Mutating a nanobody against a DUF4873 domain protein

The surface covered by this nanobody was a patchwork of loops, a short helical stretch and a few strand residues on a DUF4873 domain-containing protein from Mycobacteriales. It mixed aromatic and aliphatic side chains with polar and charged ones. All structures and effects on binding described here were computed predictions, and none was measured.

Target sequence: MSTPADDAHFHDDPHEESDYIGPATIIVRGTEIEVDVELRGYREPIDGIFRWIGRAQPNAELAEIVGDLQRMPAVIRTPHSSREGHVGDVDFWGRYRVIGKSTPPFKVATELADVEAAE

Starting nanobody sequence: DVQLVESGGGLVQAGGSLGLSCAASGTDIRDYLVGWYRQAPGKQREMVATSNIVGRTLYADSAKGRFTISRDNAKNTVYLQMNSLKPEDTAVYYCNYDRVLGGGRSLDYWGQGTQVTVSS

Co-folded model of the target and the binder:
């Protein structure tokens, strides 16, 4: 019960440990679409690049534009900031994957903005 | 409040056809994964057909080639056209609207069901 390793493993669920859950505007092909998102950031161990990933909740306007594409350029705007990324790979429930690199469009608990990739 | 009302069930002879519909009120089906499920006496409810928000459909093996799911977002209605019916299609058919909200939450609505009976 009191072991640190047990507590750490309990918190490894990436879906339940989102860094941002809330409204966003996804801009695709010049169209602004208001949708809720869940986003999480992490530093990729292999290349050291900070990445952010998540899902946009089901939204028919987004689906009409993105369709079945694996990857479409997008701007992800939250109340915190706007960042370029991509959307695609819709799942069974109609959620689009949202991905990006370097500075995320949300705040993280520590100085995440200071870990931008060298390139 | 969200309500789903199935209709179109009934008694039909083997080889016949039947069209089911499921009208929704209190919500907009555009953002939902929609589907038809069925349950025969003594069996578990099973998926028959689904249609997601990008128009992809999925059919159970038992339904492929015979059944067609469609949706009309303007009428807030989902349909199941059933052709070449067999006695083993006899079941209560339920429509389902399912939407993920995030944070581990979802909306999952079911109709009360409509009986389909296929006589030999």
């Amino acid at each position: 019960m009191s072991t640190p390793a047990d507590d750490a493993h309990f918190h490894d669920d990436p879906h339940e440990e989102s860094d941002y859950i809330g409204p966003a505007t996804i801009i695709v092909r010049g169209t602004e679409i208001e949708v809720d998102v869940e986003l999480r950031g992490y530093r990729e161990p292999i290349d050291g690049i900070f990445r952010w990933i998540g899902r946009a909740q089901p939204n028919a306007e987004l689906a009409e534009i993105v369709g079945d594409l694996q990857r479409m350029p997008a701007v992800i705007r939250t109340p915190h900031s706007s960042r370029e990324g991509h959307v695609g790979d819709v799942d069974f429930w109609g959620r689009y994957r949202v991905i990006g690199k370097s500075t995320p469009p949300f705040k993280v608990a520590t100085e995440l903005a200071d870990v931008e990739a060298a390139e | 409040d969200v309500q789903l009302v199935e209709s179109g069930g009934g008694l039909v002879q083997a080889g016949g056809s039947l069209g089911l519909s499921c009208a929704a009120s209190g919500t907009d089906i555009r953002d939902y994964l929609v589907g038809w499920y069925r349950q025969a006496p003594g069996k578990q409810r099973e998926m028959v057909a689904t249609s997601n928000i990008v128009g992809r459909t999925l059919y159970a093996d038992s339904a492929k080639g015979r059944f067609t799911i469609s949706r009309d977002n303007a009428k807030n209605t989902v349909y199941l056209q059933m052709n070449s019916l067999k006695p083993e299609d006899t079941a209560v058919y339920y429509c389902n609207y399912d939407r993920v909200l995030g944070g581990g939450r979802s909306l999952d609505y079911w109709g009360q069901g409509t009986q389909v009976t296929v006589s030999s």

Residues are numbered sequentially along each chain, with no antibody numbering scheme. Every mutation was in the nanobody, and each design was built on the running best and compared with it.

Design 1. According to the structural model, L33Y in CDR1 with R56K in CDR2 decreased binding. The pair put a phenol ring in place of a leucine and swapped one positive side chain for another. Neither this variant nor the starting nanobody could be placed reliably on the target, so no contact explained the difference.

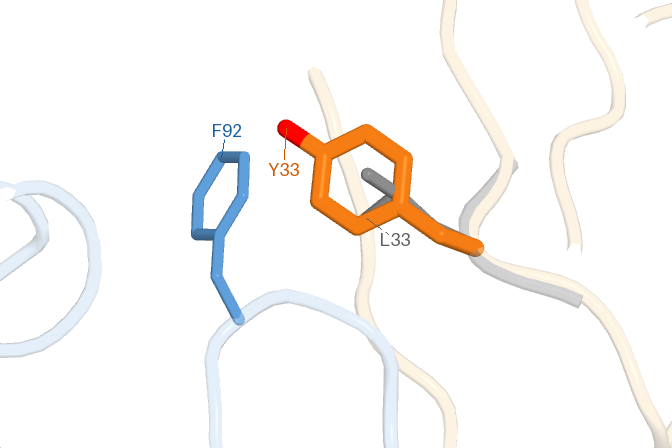
L33Y near target F92, with the old binder laid onto the new pose, the old side chain in gray, the new one in orange and target residues in blue. Here and below, any dashes link polar atoms that lie close in one sampled model; some don't hold up in repeat predictions, and the text doesn't count them.

Design 2. The L33I, G103A variant was predicted to bind worse than the starting nanobody. Isoleucine moved the branch at position 33 closer to the backbone, and alanine would have restricted a glycine-rich part of CDR3. The docking stayed uncertain and offered no explanation.

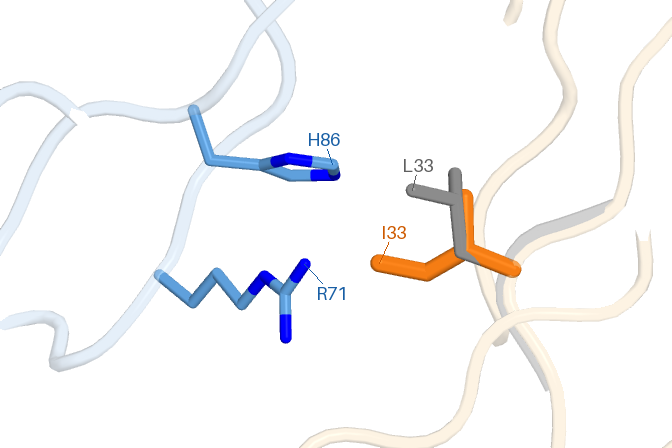
L33I near target R71 and H86, with the old binder laid onto the new pose.

Design 3. Combining D31F and L33I seemed to hurt predicted binding. Phenylalanine replaced a small acid in CDR1 with a hydrophobic ring, but the greasier loop found no dependable site on the target.

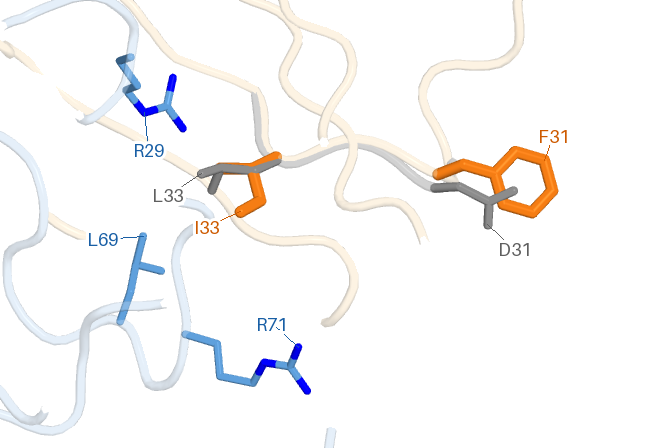
L33I and D31F near target R29, L69 and R71, with the old binder laid onto the new pose.

Design 4. In the model, L33D, R56Q and L101D together weakened binding. They made all three CDRs more negative, which might have been unwelcome on an acidic target, though there were no trustworthy contacts to support that reading.

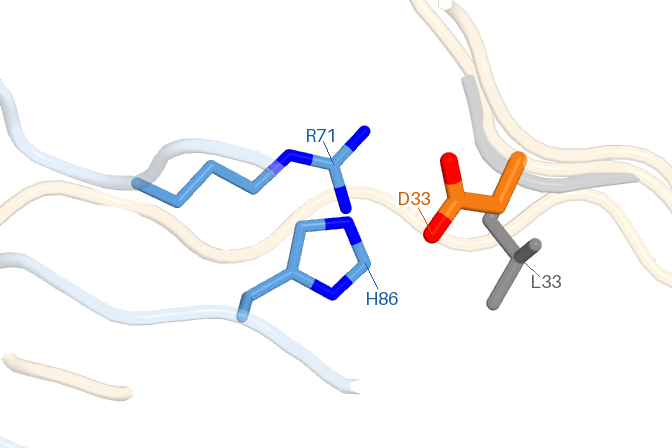
L33D near target R71 and H86, with the old binder laid onto the new pose.

Design 5. The variant carrying L33I, D98L and G103L was also expected to bind worse. Two leucines made CDR3 more hydrophobic and removed an acid, yet the nanobody's position remained unresolved.

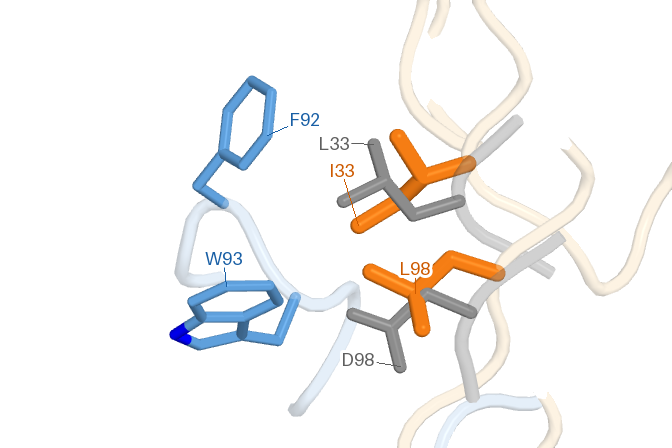
L33I and D98L near target F92 and W93.

Design 6. R56L with L101P appeared to hurt modelled binding. The mutations took a charge from CDR2 and constrained the CDR3 backbone, again without giving an interpretable interface. The starting nanobody remained the running best.

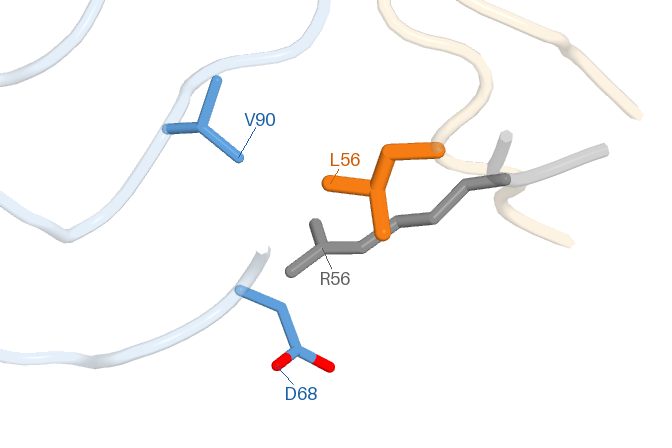
R56L near target D68 and V90.

Design 7. According to the model, V100P with D108E, both in CDR3, greatly increased binding. A well-defined complex now emerged, with P100 lying against target P58, W93 and R95, while E108 only grazed target T3. Proline restricts the backbone and stacks well against rings, so it plausibly held the loop in a shape that suited this patch, although the two mutations were not tested separately. This became the running best.

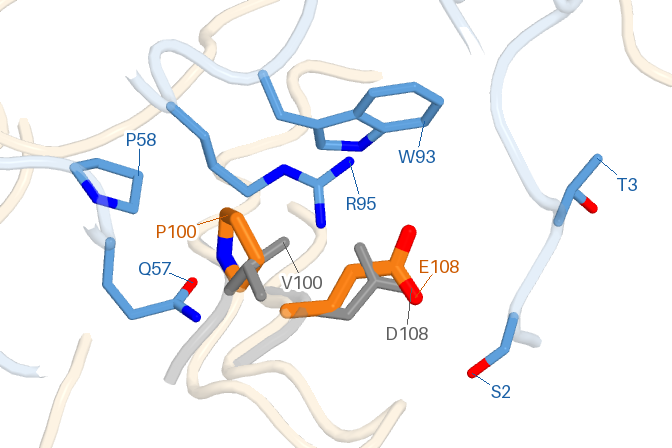
V100P and D108E with target T3, P58, W93 and R95, the old binder laid onto the new pose.

Design 8. The L33M, P100V variant was predicted to bind far worse. In the running best, L33 rested on target F92 and W93, with P100 also against W93. With a more flexible methionine at 33 and valine back at 100, the defined complex disappeared. E108 was still present and did not save it, which was consistent with an important proline, but methionine could have shared the blame.

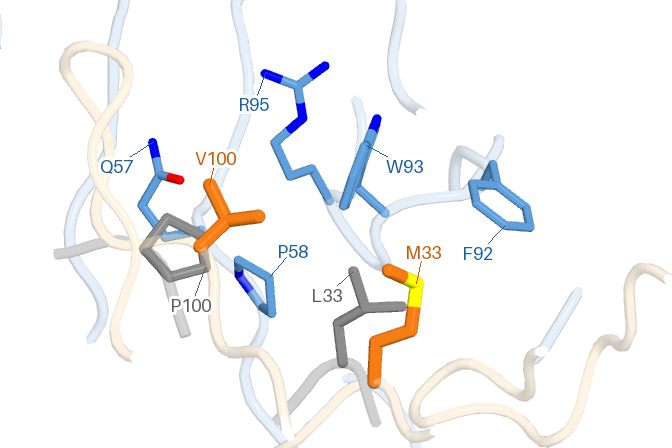
P100V and L33M with target Q57, P58, F92, W93 and R95.

Design 9. V54F with R56T in CDR2 seemed very damaging to predicted binding. V54 had fitted against target A63, G67 and V90, while R56 formed a salt bridge with target D68 and a hydrogen bond to the V90 backbone. The variant no longer docked convincingly. A phenyl ring may have been too large for the valine's place, and threonine could not have matched the arginine's reach or charge.

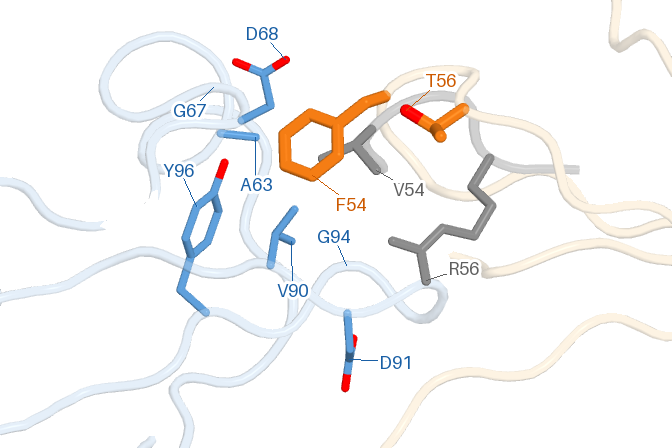
V54F and R56T with target A63, G67, D68 and V90.

Design 10. The model had N52E, L58K and G102P sharply decreasing binding. In CDR2, N52 had hydrogen-bonded to the backbone of target D91 and L58 had leaned on target F92, while G102 in CDR3 merely brushed target E38 and Q57. The variant's placement was unreliable. An acid near D91, a charge against an aromatic ring and a constrained loop were all plausible causes.

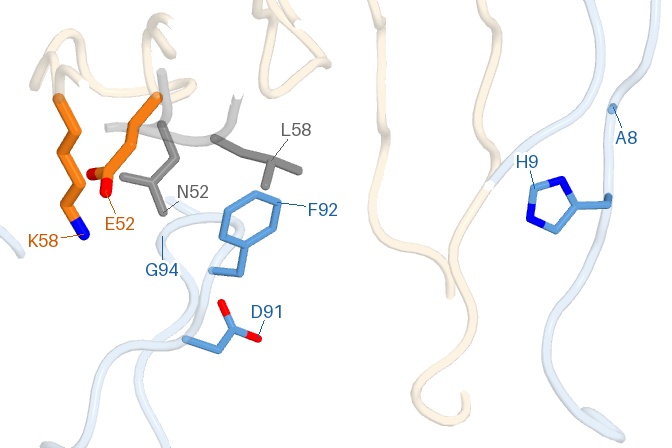
N52E and L58K with target D91, F92 and G94.

Design 11. The D31L, L33E, L58I variant was expected to bind much worse. D31 had made a hydrogen bond to the backbone of target A60, which a leucine side chain cannot do. Glutamate put a charge where L33 had met target F92 and W93, and isoleucine reshaped another neighbour of F92. No clear binding mode survived, and the three effects could not be separated.

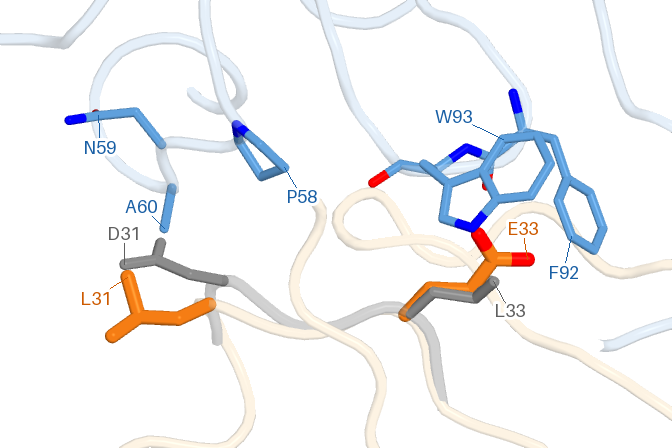
L33E and D31L with target A60, F92 and W93, the variant laid onto the earlier design's pose.

Design 12. Together, R30H, L33Y and E108D seemed to hurt predicted binding badly. They shortened the CDR1 side chain lying on target A60, enlarged the one against target F92 and W93, and restored the original acid at 108. The docking became uncertain again. Since E108 had hardly reached the target, CDR1 was the more natural suspect, though an effect on CDR3 shape remained possible.

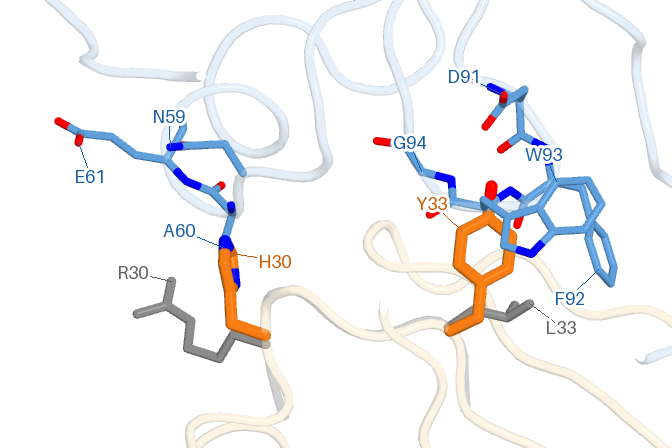
L33Y and R30H with target A60, F92 and W93, the variant laid onto the earlier design's pose.

Design 13. According to the structural model, D31N with D98Y increased binding. The nanobody moved somewhat, and N31 kept the hydrogen bond to the backbone of target A60 while shedding the charge. In CDR3, D98 had hydrogen-bonded to target W93, and Y98 lay against that residue instead. Aromatic packing and the removal of two acids facing an acidic protein could both have contributed. The pair was carried forward in the new running best.

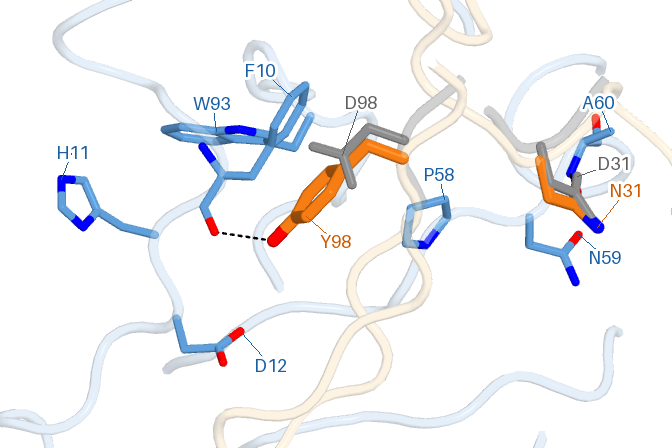
D31N and D98Y with target P58, N59, A60 and W93.

Design 14. The N31Y, G102H variant was predicted to bind far worse. Y31 touched target N59 and A60 but gave up the backbone hydrogen bond, and H102 reached target I21 and E38, where glycine had offered almost nothing. The nanobody was repositioned, and its N52 lost the hydrogen bond to the backbone of target D91. The added bulk apparently did not make up for the lost polar contacts.

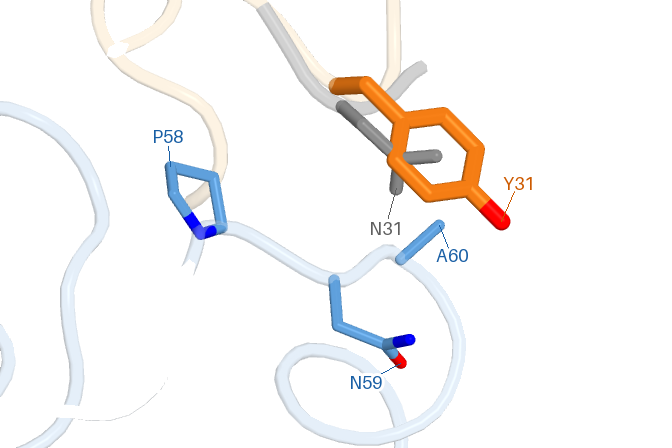
N31Y with target P58, N59 and A60.

Design 15. T50A, R99Y and G102I together seemed to help predicted binding. A50 in CDR2 stayed against target F92, as threonine had. R99 had only skimmed target P58, whereas Y99 packed against it and hydrogen-bonded to its backbone. I102 spread across target I21, E38 and Q57, presumably meeting their nonpolar portions. As the nanobody resettled, its R30 gained a salt bridge with target E64, N52 came against F92, and V54 moved from target A63 toward D68. Its N52 lost the bond to target D91, and P100 left W93. The CDR3 contacts offered the readiest explanation, but no mutation was isolated, and all three entered the running best.

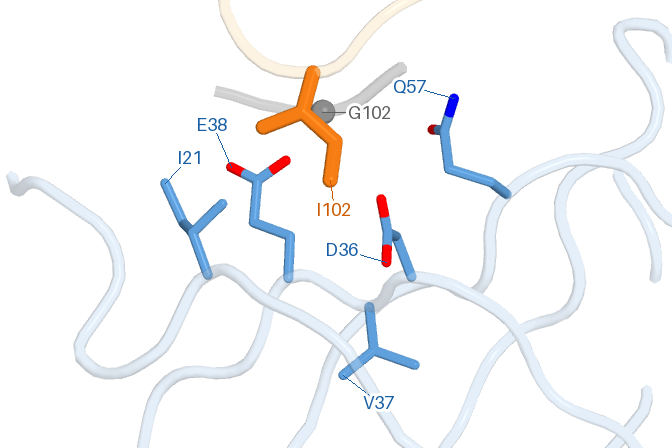
G102I with target I21, E38 and Q57.

Design 16. In the model, Y99V with P100Y strongly decreased binding. V99 still touched target P58 but could not hydrogen-bond to its backbone. P100 had contacted target P58 and R95, with its own backbone hydrogen-bonded to target Q57, and Y100 kept only R95. Nanobody V54 also drew away from target D68. As in design 8, replacing the proline accompanied a large loss, suggesting that the shape of this loop mattered.

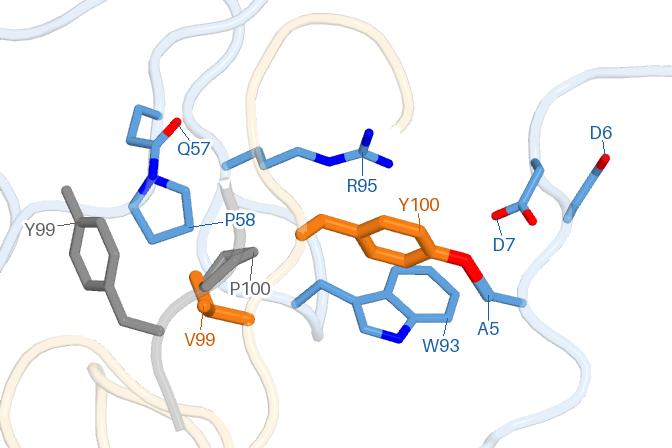
P100Y and Y99V with target Q57, P58, W93 and R95.

Design 17. The R30E, R56V variant was expected to bind about as well as the running best. The salt bridges to target E64 and D68 were gone, but E30 still lay on target A60 and V56 on F92. The nanobody adjusted its position, with V54 returning from target D68 to A63. The charge pairs thus looked dispensable here, perhaps because they were exposed to water, which in hindsight cast more suspicion on V54F in design 9. Neither mutation was kept.

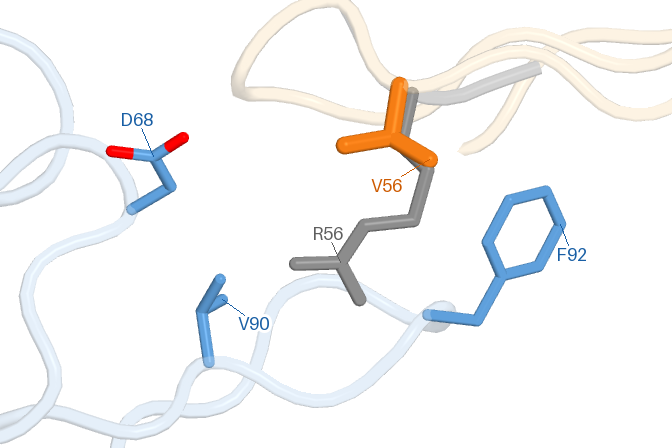
R56V with target D68, V90 and F92.

Design 18. R30T, L33Y and A50E seemed to hurt modelled binding severely. T30 lost the salt bridge to target E64 and scarcely reached A60. Y33 contacted target W93 as well as F92, but E50 kept only a marginal contact with F92. The nanobody shifted, bringing its N31 against target P58 and N59 and its V54 from G67 and D68 to A63, while R56 left F92. Given design 17, crowding and charge around F92 were likelier causes than the missing salt bridge.

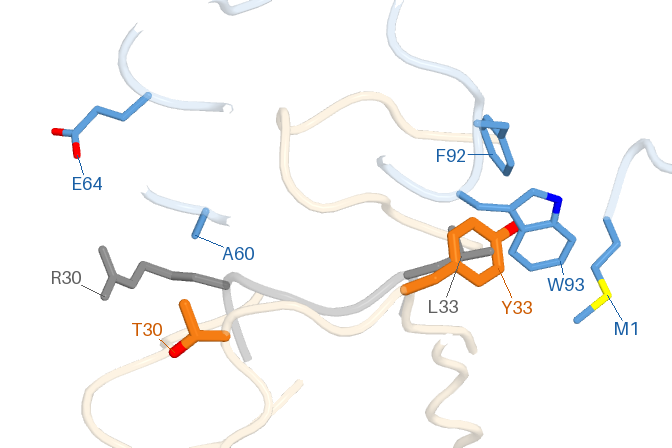
L33Y and R30T with target A60, E64, F92 and W93.

The best design overall was design 15, which carried D31N, T50A, D98Y, R99Y, V100P, G102I and D108E. It had a well-defined modelled interface and was predicted to bind far better than the starting nanobody.

Final nanobody sequence: DVQLVESGGGLVQAGGSLGLSCAASGTDIRNYLVGWYRQAPGKQREMVAASNIVGRTLYADSAKGRFTISRDNAKNTVYLQMNSLKPEDTAVYYCNYYYPLIGGRSLEYWGQGTQVTVSS

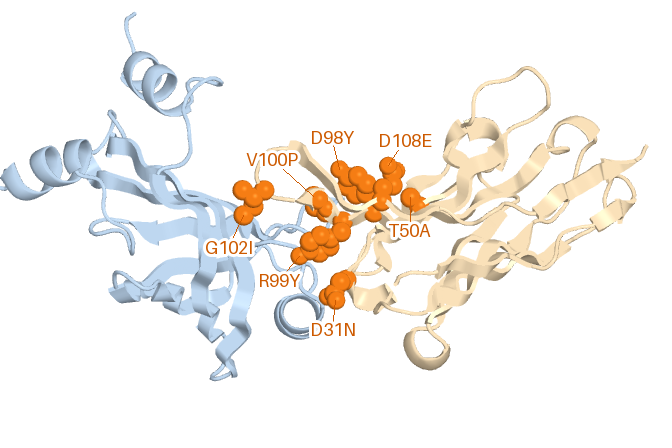
The final complex, with the target in pale blue, the nanobody in pale orange and the side chains that differ from the start as orange spheres.

The predictions favored a binder that surrounded target F92 and covered the neighbouring P58 and W93. Around F92, that meant leucines at nanobody positions 33 and 58, a small uncharged residue at 50, and N52 hydrogen-bonding to the F92 backbone. Nearby, compact hydrophobic residues suited CDR2, with I53 against target P58, A63 and G94, and V54 against G67, D68 and V90. In CDR3, the favored arrangement was Y98 against W93, Y99 and P100 against P58, and I102 over I21, E38 and Q57. Position 31 appeared to want a small polar side chain able to bond to the backbone of target A60, while the arginines at 30 and 56 looked replaceable.

Because mutations always came in groups, these preferences remained inferences. With that caution, the predictions argued against replacing P100 or L33, putting bulky residues at 31 or 54, and introducing charge at 33, 50, 52 or 58, around target F92.